User: The target is the uncharacterized monothiol glutaredoxin ycf64 from Porphyra purpurea.

Target sequence: MDIETKKVIEQILDNNKIVLFMKGSKLMPMCGFSNTAIQILNTLNTDYFTYDILENENIRQAIKEHSSWPTIPQLYINREFVGGADIMLELFEQGELQAQVETLLAA

Starting antibody Fv, numbered sequentially along each chain: VH: QVQLVQSGAEVKKPGASVKVSCKASGYTGPVELDHWVRQAPGQGLEWMGWILPRYGVANYAQKVQGRVTMTADTSTSTAYMDLRSLRSDDTAVYYCARYDPDDKGFVWGQGTTVTVSS VL: DIVMTQTPLSLSVTPGQPASISCKSSQSLDDYDDDTYLYWYLQKPGQPPQLLIYEVSNRASGVPDRFSGSGSGTDFTLKISRVEAEDVGIYYCMQLLDTTLTFGQGTKVEIK

Predicted starting complex, target first:
């Protein structure tokens, strides 16, 4: 991962408490997994930042190295990688994702 | 350089349960999904599900839903797969597997042979 | 559920001759980019599967260049340009769909 790409990722994570790296945008997700992730986040009624990795191949590859996770989408809460669509769905069904967001908002 | 070391072979009777362990050494990242895959004698690989140790949350393949429980102990870096109500067709080698970003693929444990016979 | 179909299921090859294994997915994984999480594994007798090819066409570390992968969409191929005795075993294609692992049935490769 080059230094400039690392700085961009770090800036995104520093400036936003909830970040989704995804394919497409909030209004136009470009894959089913990114759409699932957006639907879950919209249900939580919280602000979140999205980054469309289709716009930057260097970021697309670097975020996989950063998380040590091969697939997109990738959810970050308070700079920590949480998971992709399937993990988000499981955490949501267990109430765990909701609890993390509530803890973040109370801080 | 993740290594996965599994518990030893087990012989069980129908109706019993088995708990296989998988100890990881080496760091693979903040999200560590441990997959369980089994292989009956002379058969192909069958995915059973995964455990996310950090949250104790699991996802199970439909075929084993209701009979399997996957757990983890993060203090020992060990995942467990507990299969209940064993049947003779559960005889298989059980593997754990984890994505390793250094290899760009999945690292597998050595396998645990579970034999279910009367 | 996505189904992975390998052909042939068994292959008997004269040493030094080529071999080709097909893997067909019931659905295309991602129509908008080149991130195809399709893997090839070799399971030698008595051993766990070992990675040969990651993400369709990339050889894993230490894998000889006689192994090559190709394909796109739903159709993928593993080729062995010259089969050696050490290549005996069962070859699996595997796809990673977010967190789900799906395996082909396996192709047993033998030397005749």
């Amino acid at each position: 991962m080059d230094i400039e790409t690392k700085k961009v990722i770090e800036q995104i994570l520093d400036n936003n408490k909830i970040v989704l790296f995804m394919k497409g945008s909030k209004l136009m997700p470009m894959c089913g997994f990114s759409n699932t992730a957006i639907q879950i986040l919209n249900t939580l009624n919280t602000d979140y930042f999205t980054y469309d990795i289709l716009e930057n191949e260097n970021i697309r590859q670097a975020i996989k190295e950063h998380s040590s996770w091969p697939t997109i989408p990738q959810l970050y809460i308070n700079r920590e990688f949480v998971g992709g669509a399937d993990i988000m769905l499981e955490l949501f069904e267990q109430g765990e994702l909701q609890a993390q967001v509530e803890t973040l908002l109370a801080a | 350089q993740v290594q996965l070391v599994q518990s030893g072979a087990e012989v069980k009777k129908p109706g019993a349960s088995v708990k296989v362990s998988c100890k990881a050494s080496g760091y693979t990242g903040p999200v560590e999904l441990d997959h369980w895959v089994r292989q009956a004698p002379g058969q192909g690989l069958e995915w059973m599900g995964w455990i996310l140790p950090r949250y104790g949350v699991a996802n199970y393949a439909q075929k084993v839903q209701g009979r399997v429980t996957m757990t983890a102990d993060t203090s020992t870096s060990t995942a467990y797969m507990d299969l209940r109500s064993l049947r003779s067709d559960d005889t298989a080698v059980y593997y754990c597997a984890r994505y390793d970003p250094d290899d760009k693929g999945f690292v597998w444990g050595q396998g645990t042979t579970v034999t279910v016979s009367s | 559920d996505i189904v992975m179909t390998q052909t042939p299921l068994s292959l008997s090859v004269t040493p030094g001759q080529p071999a080709s294994i097909s893997c067909k997915s019931s659905q295309s994984l991602d129509d908008y980019d080149d991130d195809t999480y399709l893997y090839w594994y070799l399971q030698k007798p008595g051993q766990p599967p070992q990675l040969l090819i990651y993400e369709v066409s990339n050889r894993a570390s230490g894998v000889p260049d006689r192994f090559s992968g190709s394909g796109s969409g739903t159709d993928f191929t593993l080729k062995i340009s010259r089969v050696e005795a050490e290549d005996v075993g069962i070859y699996y294609c595997m796809q990673l769909l977010d967190t789900t692992l799906t395996f082909g049935q396996g192709t047993k490769v033998e030397i005749k």

Advisor: Every structure and effect described here is computed, not measured.

User: What does heavy-chain Leu52Tyr + Val57Ile + Phe106Tyr do?

Advisor: The modelled interaction gets slightly stronger, and this design becomes the parent. In CDR-H2, Tyr52 keeps leucine's contact with target Ile87, adds Trp69 and Val82, and hydrogen-bonds to the Val82 backbone. A large ring with a polar tip plausibly suits this hydrophobic patch. Heavy-chain Ile57 trades target Gln94 for Ile87, while heavy-chain Tyr106 only grazes target Pro70.

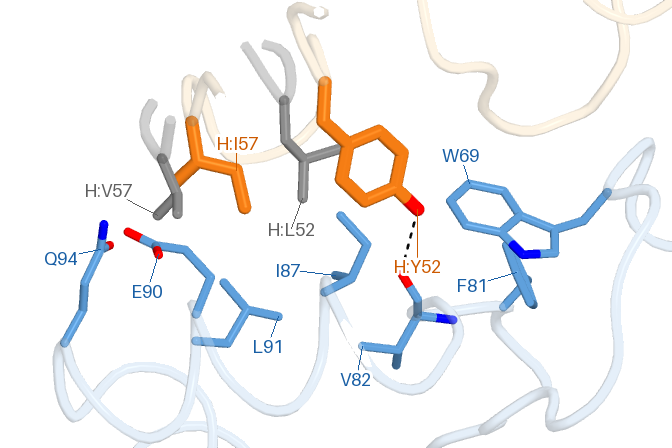
Heavy-chain Val57Ile and Leu52Tyr near target Trp69, Val82 and Ile87, with old side chains gray, new ones orange and target residues blue. In every panel, a dashed line is a polar contact in that particular model; the text counts only contacts that most of the models share.

User: And heavy-chain Val31Asn + Pro101Ile with light-chain Tyr32Gly?

Advisor: That weakens the modelled interaction, so the parent stays. Glycine removes the CDR-L1 ring that lies against target Met30. In CDR-H3, Ile101 exchanges target Glu65 for Pro70, while heavy-chain position 31 remains marginal. Heavy-chain Leu33 and Tyr52 also lose target Trp69, so reduced packing may contribute.

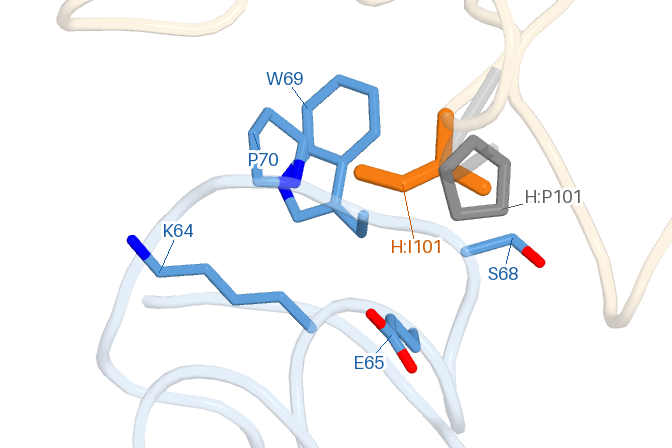
Heavy-chain Pro101Ile beside target Glu65, Ser68 and Pro70.

User: What about heavy-chain Ile57Val + Pro101Lys with light-chain Asp33Tyr?

Advisor: The modelled interaction is weaker than the parent's, and the pose shifts. Neutral light-chain Tyr33 cannot keep aspartate's salt bridges to target Lys23 and Arg60. The smaller heavy-chain Val57 loses target Ile87 and Glu90, and heavy-chain Lys101 touches target Ser68 without pairing with nearby Glu65.

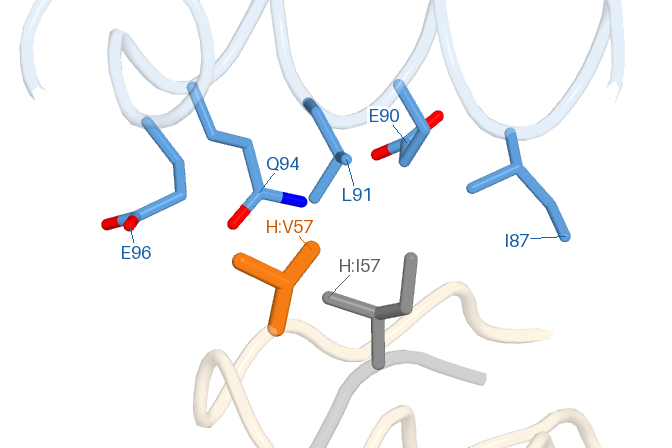
Heavy-chain Ile57Val among target Ile87, Glu90, Leu91 and Glu96.

User: How does light-chain Asp30Gln + Tyr37Trp + Leu96Asp fare?

Advisor: It makes the modelled interaction far weaker, with a shifted pose. In CDR-L3, Leu96 rests against target Pro70 and Thr71, whereas aspartate finds no lasting contact, perhaps because a charge suits that surface poorly. Light-chain Trp37 still covers those two residues, and light-chain position 30 has no stable partner before or after.

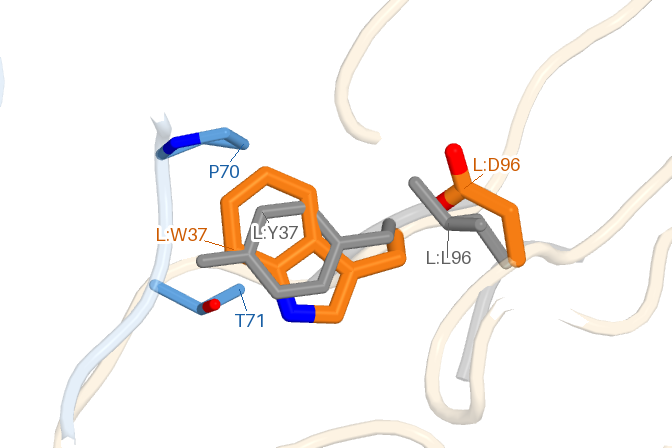
Light-chain Tyr37Trp and Leu96Asp near target Pro70 and Thr71, with the old binder overlaid on the new pose.

User: What follows from heavy-chain Tyr27Asn + Arg54Phe with light-chain Glu55Val + Asp98Arg?

Advisor: A far weaker modelled interaction. In CDR-H2, Phe54 gives up arginine's salt bridge to target Glu80 and its hydrogen bond to the Phe81 backbone. Light-chain Arg98 turns a like-charge encounter with target Asp86 into a salt bridge, but this appealing pairing does not rescue the combination. The other two positions have little or no target contact.

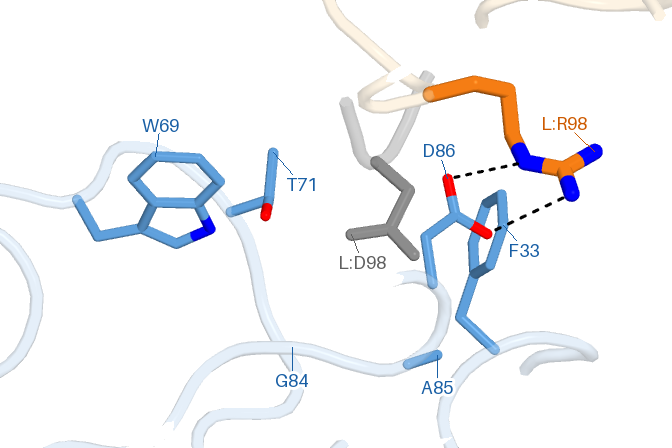
Light-chain Asp98Arg near target Phe33, Ala85 and Asp86.

User: What about heavy-chain Tyr55Leu with light-chain Asp33Tyr + Tyr37Asp?

Advisor: The modelled interaction is essentially unchanged, and the parent stays. Heavy-chain Leu55 keeps target Leu91 but drops Val82, Glu96 and Gln100. Light-chain Tyr33 trades salt bridges for contact with target Met30, and light-chain Asp37 only skims target Pro70 and Thr71. A new salt bridge from light-chain Asp31 to target Arg60 may compensate, though the contacts do not fully explain the tie.

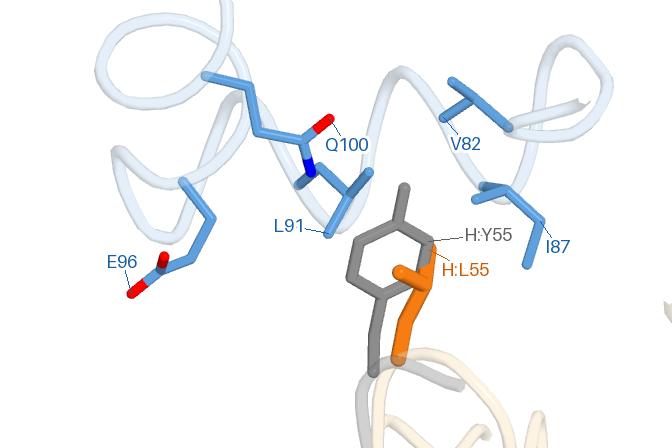
Heavy-chain Tyr55Leu beside target Val82, Leu91 and Gln100.

User: And heavy-chain Tyr52Leu + Ile57Val + Tyr106Phe with light-chain Asp34Gly?

Advisor: Here the modelled interaction gets far weaker. This undoes the first step and removes a CDR-L1 side chain that only brushes target Arg60. The prediction settles on no reliable arrangement, so contacts cannot explain the size of the drop.

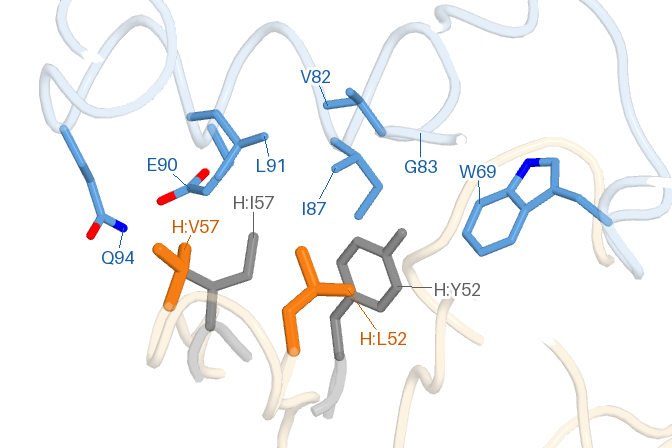
Heavy-chain Ile57Val and Tyr52Leu with target Trp69, Val82, Ile87 and Leu91.

User: What happens with heavy-chain Pro30His + Ile57His and light-chain Leu97Tyr?

Advisor: The modelled interaction weakens. Heavy-chain His30 gains a hydrogen bond to the target His66 backbone, and heavy-chain His57 gains one to target Gln94 but leaves Ile87 and Glu90. These polar bonds may be a poor exchange for isoleucine's packing. Light-chain Tyr97 meets target Phe33, as leucine does.

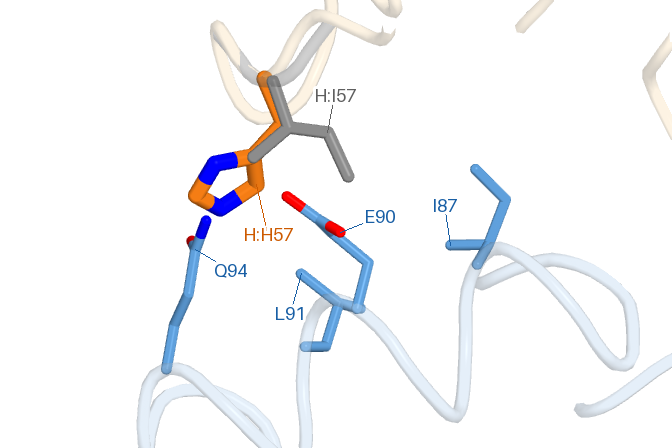
Heavy-chain Ile57His near target Ile87, Leu91 and Gln94.

User: How about heavy-chain Glu32His + Arg54Lys with light-chain Leu97Asp?

Advisor: This step strengthens the modelled interaction and gives the new parent. Heavy-chain Lys54 preserves the salt bridge to target Glu80, though not arginine's backbone bond. Heavy-chain His32 leaves target Ser68, and light-chain Asp97 loosens contact with target Phe33. Its neighbour, light-chain Asp98, gains a hydrogen bond to target Thr71. With the substituted residues mostly shedding contacts, the gain has no clear explanation.

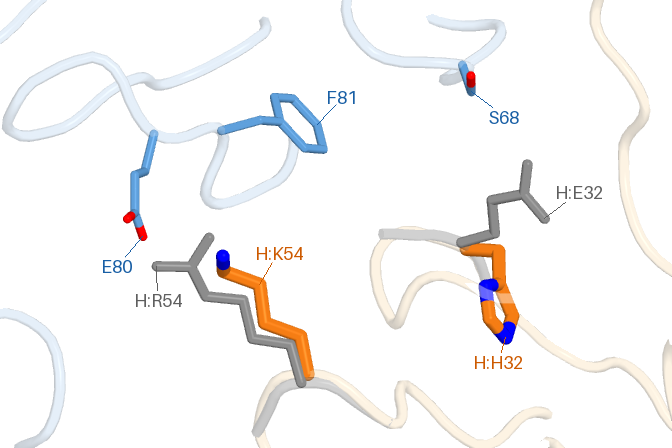
Heavy-chain Arg54Lys and Glu32His with target Ser68, Glu80 and Phe81.

User: What does heavy-chain Lys54Arg with light-chain Tyr32Leu + Asp97Ile do?

Advisor: It leaves the modelled interaction about level, so the parent is kept. Heavy-chain Arg54 retains the bridge to target Glu80 and regains the Phe81 backbone bond, suggesting that either positive residue serves. Light-chain Leu32 moves from target Met30 to Gly32 and Phe33, bonding backbone to backbone, while light-chain Asp31 loses its bridge to target Lys23. Light-chain position 97 stays peripheral.

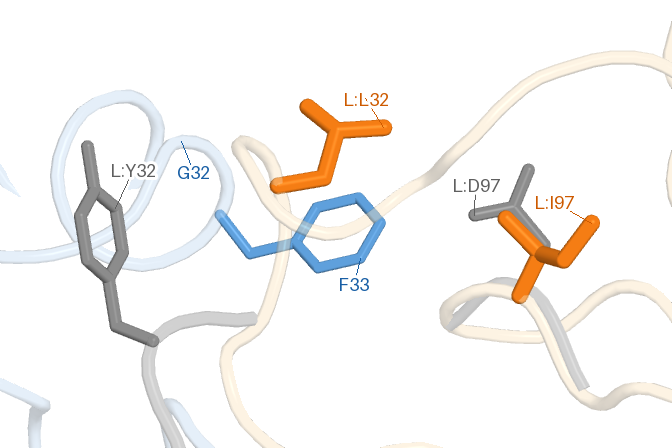
Light-chain Tyr32Leu and Asp97Ile near target Gly32 and Phe33, with the old binder overlaid on the new pose.

User: And heavy-chain Val31Ile + Tyr55Met with light-chain Asp35Glu + Asp97Ile?

Advisor: The modelled interaction comes out slightly weaker. Heavy-chain Met55 holds target Val82 and Leu91 but lacks the hydroxyl for bonding to Gln100, a possible cost. The conservative substitutions keep their partners: heavy-chain Ile31 meets target Phe81, and light-chain Glu35 pairs with target Lys23, Arg60 and Lys64. Light-chain Ile97 makes only glancing contact.

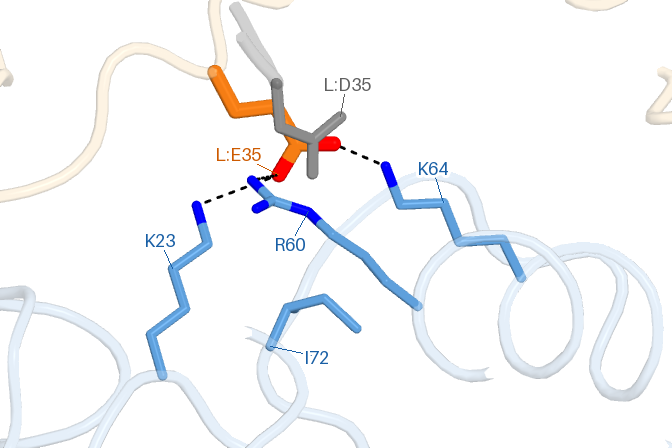
Light-chain Asp35Glu among target Lys23, Arg60 and Lys64.

User: What about heavy-chain Lys54Tyr + Ile57Val with light-chain Tyr32Gly + Asp97Glu?

Advisor: Against the parent, the modelled interaction gets weaker. Uncharged heavy-chain Tyr54 forfeits the bridge to target Glu80, heavy-chain Val57 loses target Ile87, and light-chain Gly32 loses target Met30. Light-chain Glu97 does reach target Phe33. Any of the losses could matter.

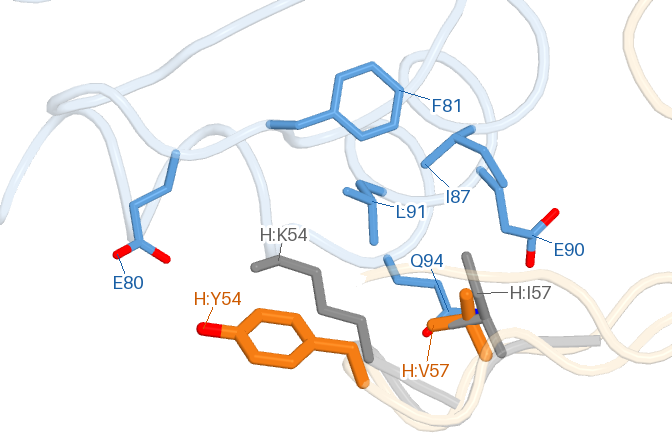
Heavy-chain Ile57Val and Lys54Tyr with target Glu80, Ile87 and Leu91.

User: How does heavy-chain Pro101Ile with light-chain Asp34Gly + Tyr37Leu + Thr100Ile fare?

Advisor: A slightly stronger modelled interaction makes this the parent. Heavy-chain Ile101 keeps target Ser68 and extends to Glu65. Light-chain Leu37 gives up tyrosine's hydrogen bonds to target Lys64 and the Pro70 backbone, while light-chain Gly34 and Ile100 just brush target Arg60 and Asp86, respectively. The contacts do not clearly account for the gain. Both Pro101Ile and Asp34Gly appear in earlier weaker designs, so a group's result is no verdict on each member.

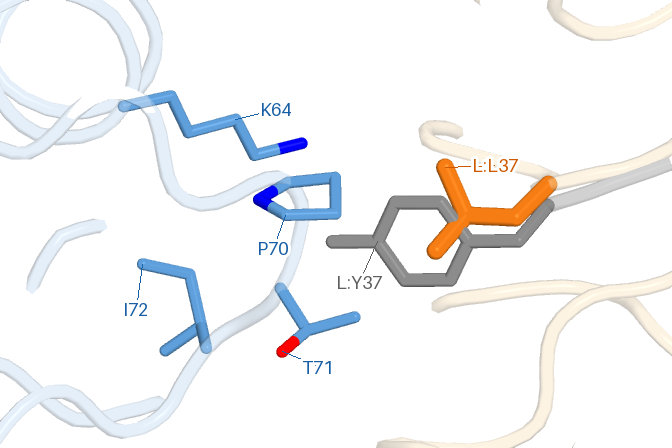
Light-chain Tyr37Leu beside target Lys64, Pro70 and Thr71.

User: What happens with heavy-chain Tyr52Val + Tyr55Ile + Lys104Asn?

Advisor: The modelled interaction becomes far weaker. Of the tyrosines' partners, heavy-chain Val52 keeps only target Ile87 and heavy-chain Ile55 only target Leu91. These branched side chains cannot form the hydrogen bonds and seem too short to span the patch. Heavy-chain Asn104 loses a faint contact with target Glu65.

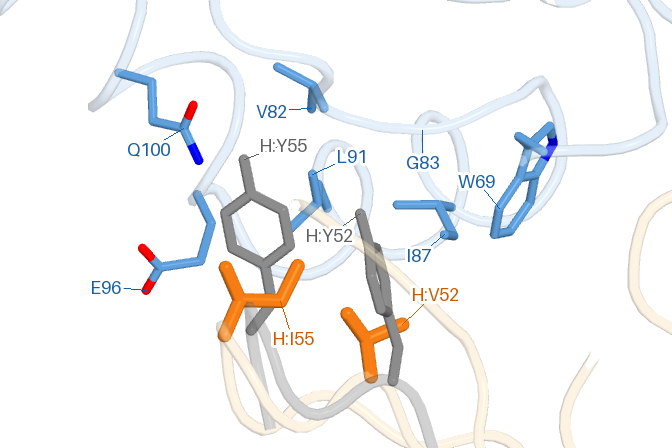
Heavy-chain Tyr55Ile and Tyr52Val near target Trp69, Val82, Ile87 and Gln100.

User: And heavy-chain Tyr52Asn + Tyr106Phe with light-chain Tyr32Gly + Asp97Leu?

Advisor: Again the modelled interaction is far weaker. Heavy-chain Asn52 loses target Trp69 and the Val82 backbone bond, suggesting that polarity without the ring's reach is insufficient. Light-chain Gly32 also sheds packing against target Met30 and Leu54. Heavy-chain Phe106 drops a marginal contact, and light-chain Leu97 stays on target Phe33.

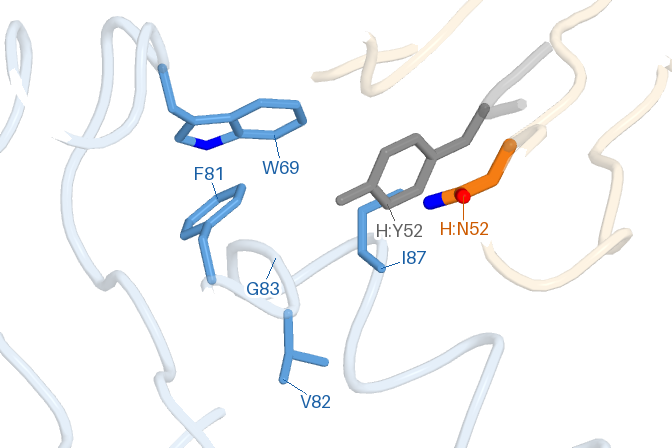
Heavy-chain Tyr52Asn beside target Trp69, Val82 and Ile87.

User: What does heavy-chain Tyr55Arg + Tyr106Val with light-chain Asp35Tyr do?

Advisor: It weakens the modelled interaction. Heavy-chain Arg55 still bonds to target Gln100 but loses Val82, and heavy-chain Val106 has no lasting contact. Light-chain Tyr35 replaces the salt bridge to target Lys64 with hydrogen bonds to Glu57 and Gln61. Heavy-chain Lys54 also loses its bridge to target Glu80, so poorer charge pairing may contribute.

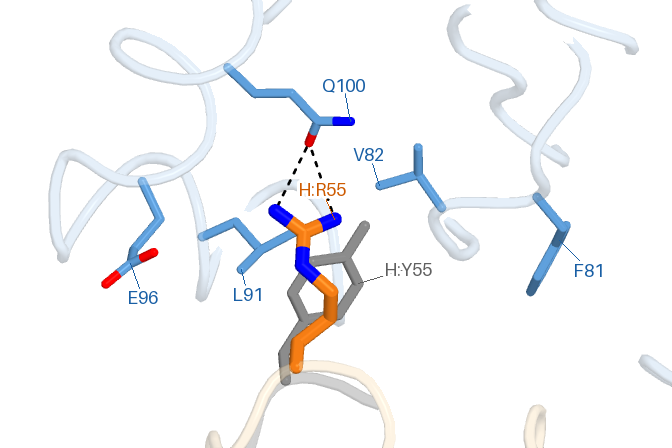
Heavy-chain Tyr55Arg near target Val82, Leu91 and Gln100.

User: What about heavy-chain Leu33Trp + Tyr55Met with light-chain Asp33Gln + Thr99Arg?

Advisor: The result is a far weaker modelled interaction. Heavy-chain Trp33 spreads from target Trp69 onto Phe81, Gly83 and Ile87, possibly crowding heavy-chain Ile57, which loses target Ile87. Light-chain Arg99 pairs with target Glu90 but gives up threonine's hydrogen bonds to Asp86. Light-chain Gln33 loses the salt bridge to target Arg60, and heavy-chain Met55 the hydrogen bond to target Gln100.

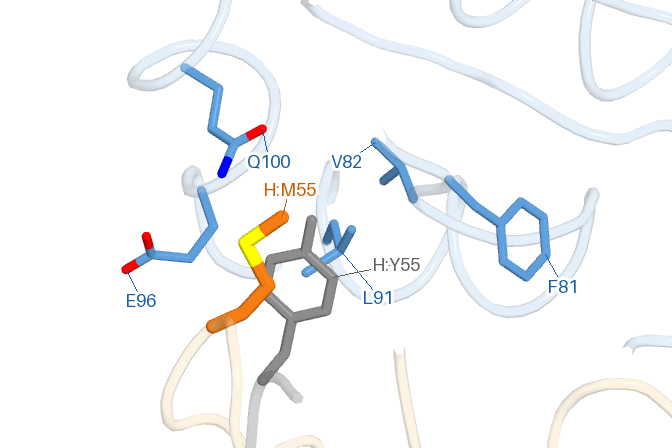
Heavy-chain Tyr55Met beside target Val82, Leu91 and Gln100.

User: Which design is best overall?

Advisor: The design from the thirteenth step, whose modelled interaction is far stronger than the start's, with a confidently predicted interface. It carries heavy-chain Glu32His + Leu52Tyr + Arg54Lys + Val57Ile + Pro101Ile + Phe106Tyr and light-chain Asp34Gly + Tyr37Leu + Leu97Asp + Thr100Ile.

Final sequence: VH: QVQLVQSGAEVKKPGASVKVSCKASGYTGPVHLDHWVRQAPGQGLEWMGWIYPKYGIANYAQKVQGRVTMTADTSTSTAYMDLRSLRSDDTAVYYCARYDIDDKGYVWGQGTTVTVSS VL: DIVMTQTPLSLSVTPGQPASISCKSSQSLDDYDGDTLLYWYLQKPGQPPQLLIYEVSNRASGVPDRFSGSGSGTDFTLKISRVEAEDVGIYYCMQLDDTILTFGQGTKVEIK

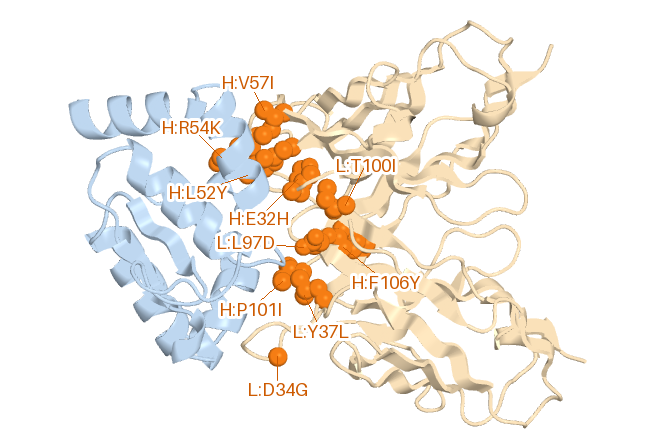
The whole final complex, with the target pale blue, the binder pale orange and side chains that differ from the start as orange spheres.

User: What does this target want from a binder?

Advisor: Every step combines substitutions, so individual preferences are inferred. In the heavy chain, the predictions favor Tyr52 against target Trp69, Ile87 and the Val82 backbone, isoleucine at 57 against target Ile87 and Leu91, and lysine or arginine at 54 opposite target Glu80. Heavy-chain Tyr55 spans target Val82, Leu91 and Gln100, although one combination tolerates leucine there.

In the light chain, they favor acidic residues at 31, 33 and 35 facing target Lys23, Arg60 and Lys64, with some room for exchange, and tyrosine or leucine at 32. They also favor keeping light-chain Leu96 on target Pro70 and Thr71, and light-chain Asp98 and Thr99 hydrogen-bonded around target Asp86.

The predictions disfavor combinations that shrink heavy-chain Tyr52, put an aromatic residue at heavy-chain 54, reduce light-chain 32 to glycine or put aspartate at light-chain 96. Arginine at light-chain 98 or 99 also appears only in designs predicted to be far weaker, even though it forms a new salt bridge.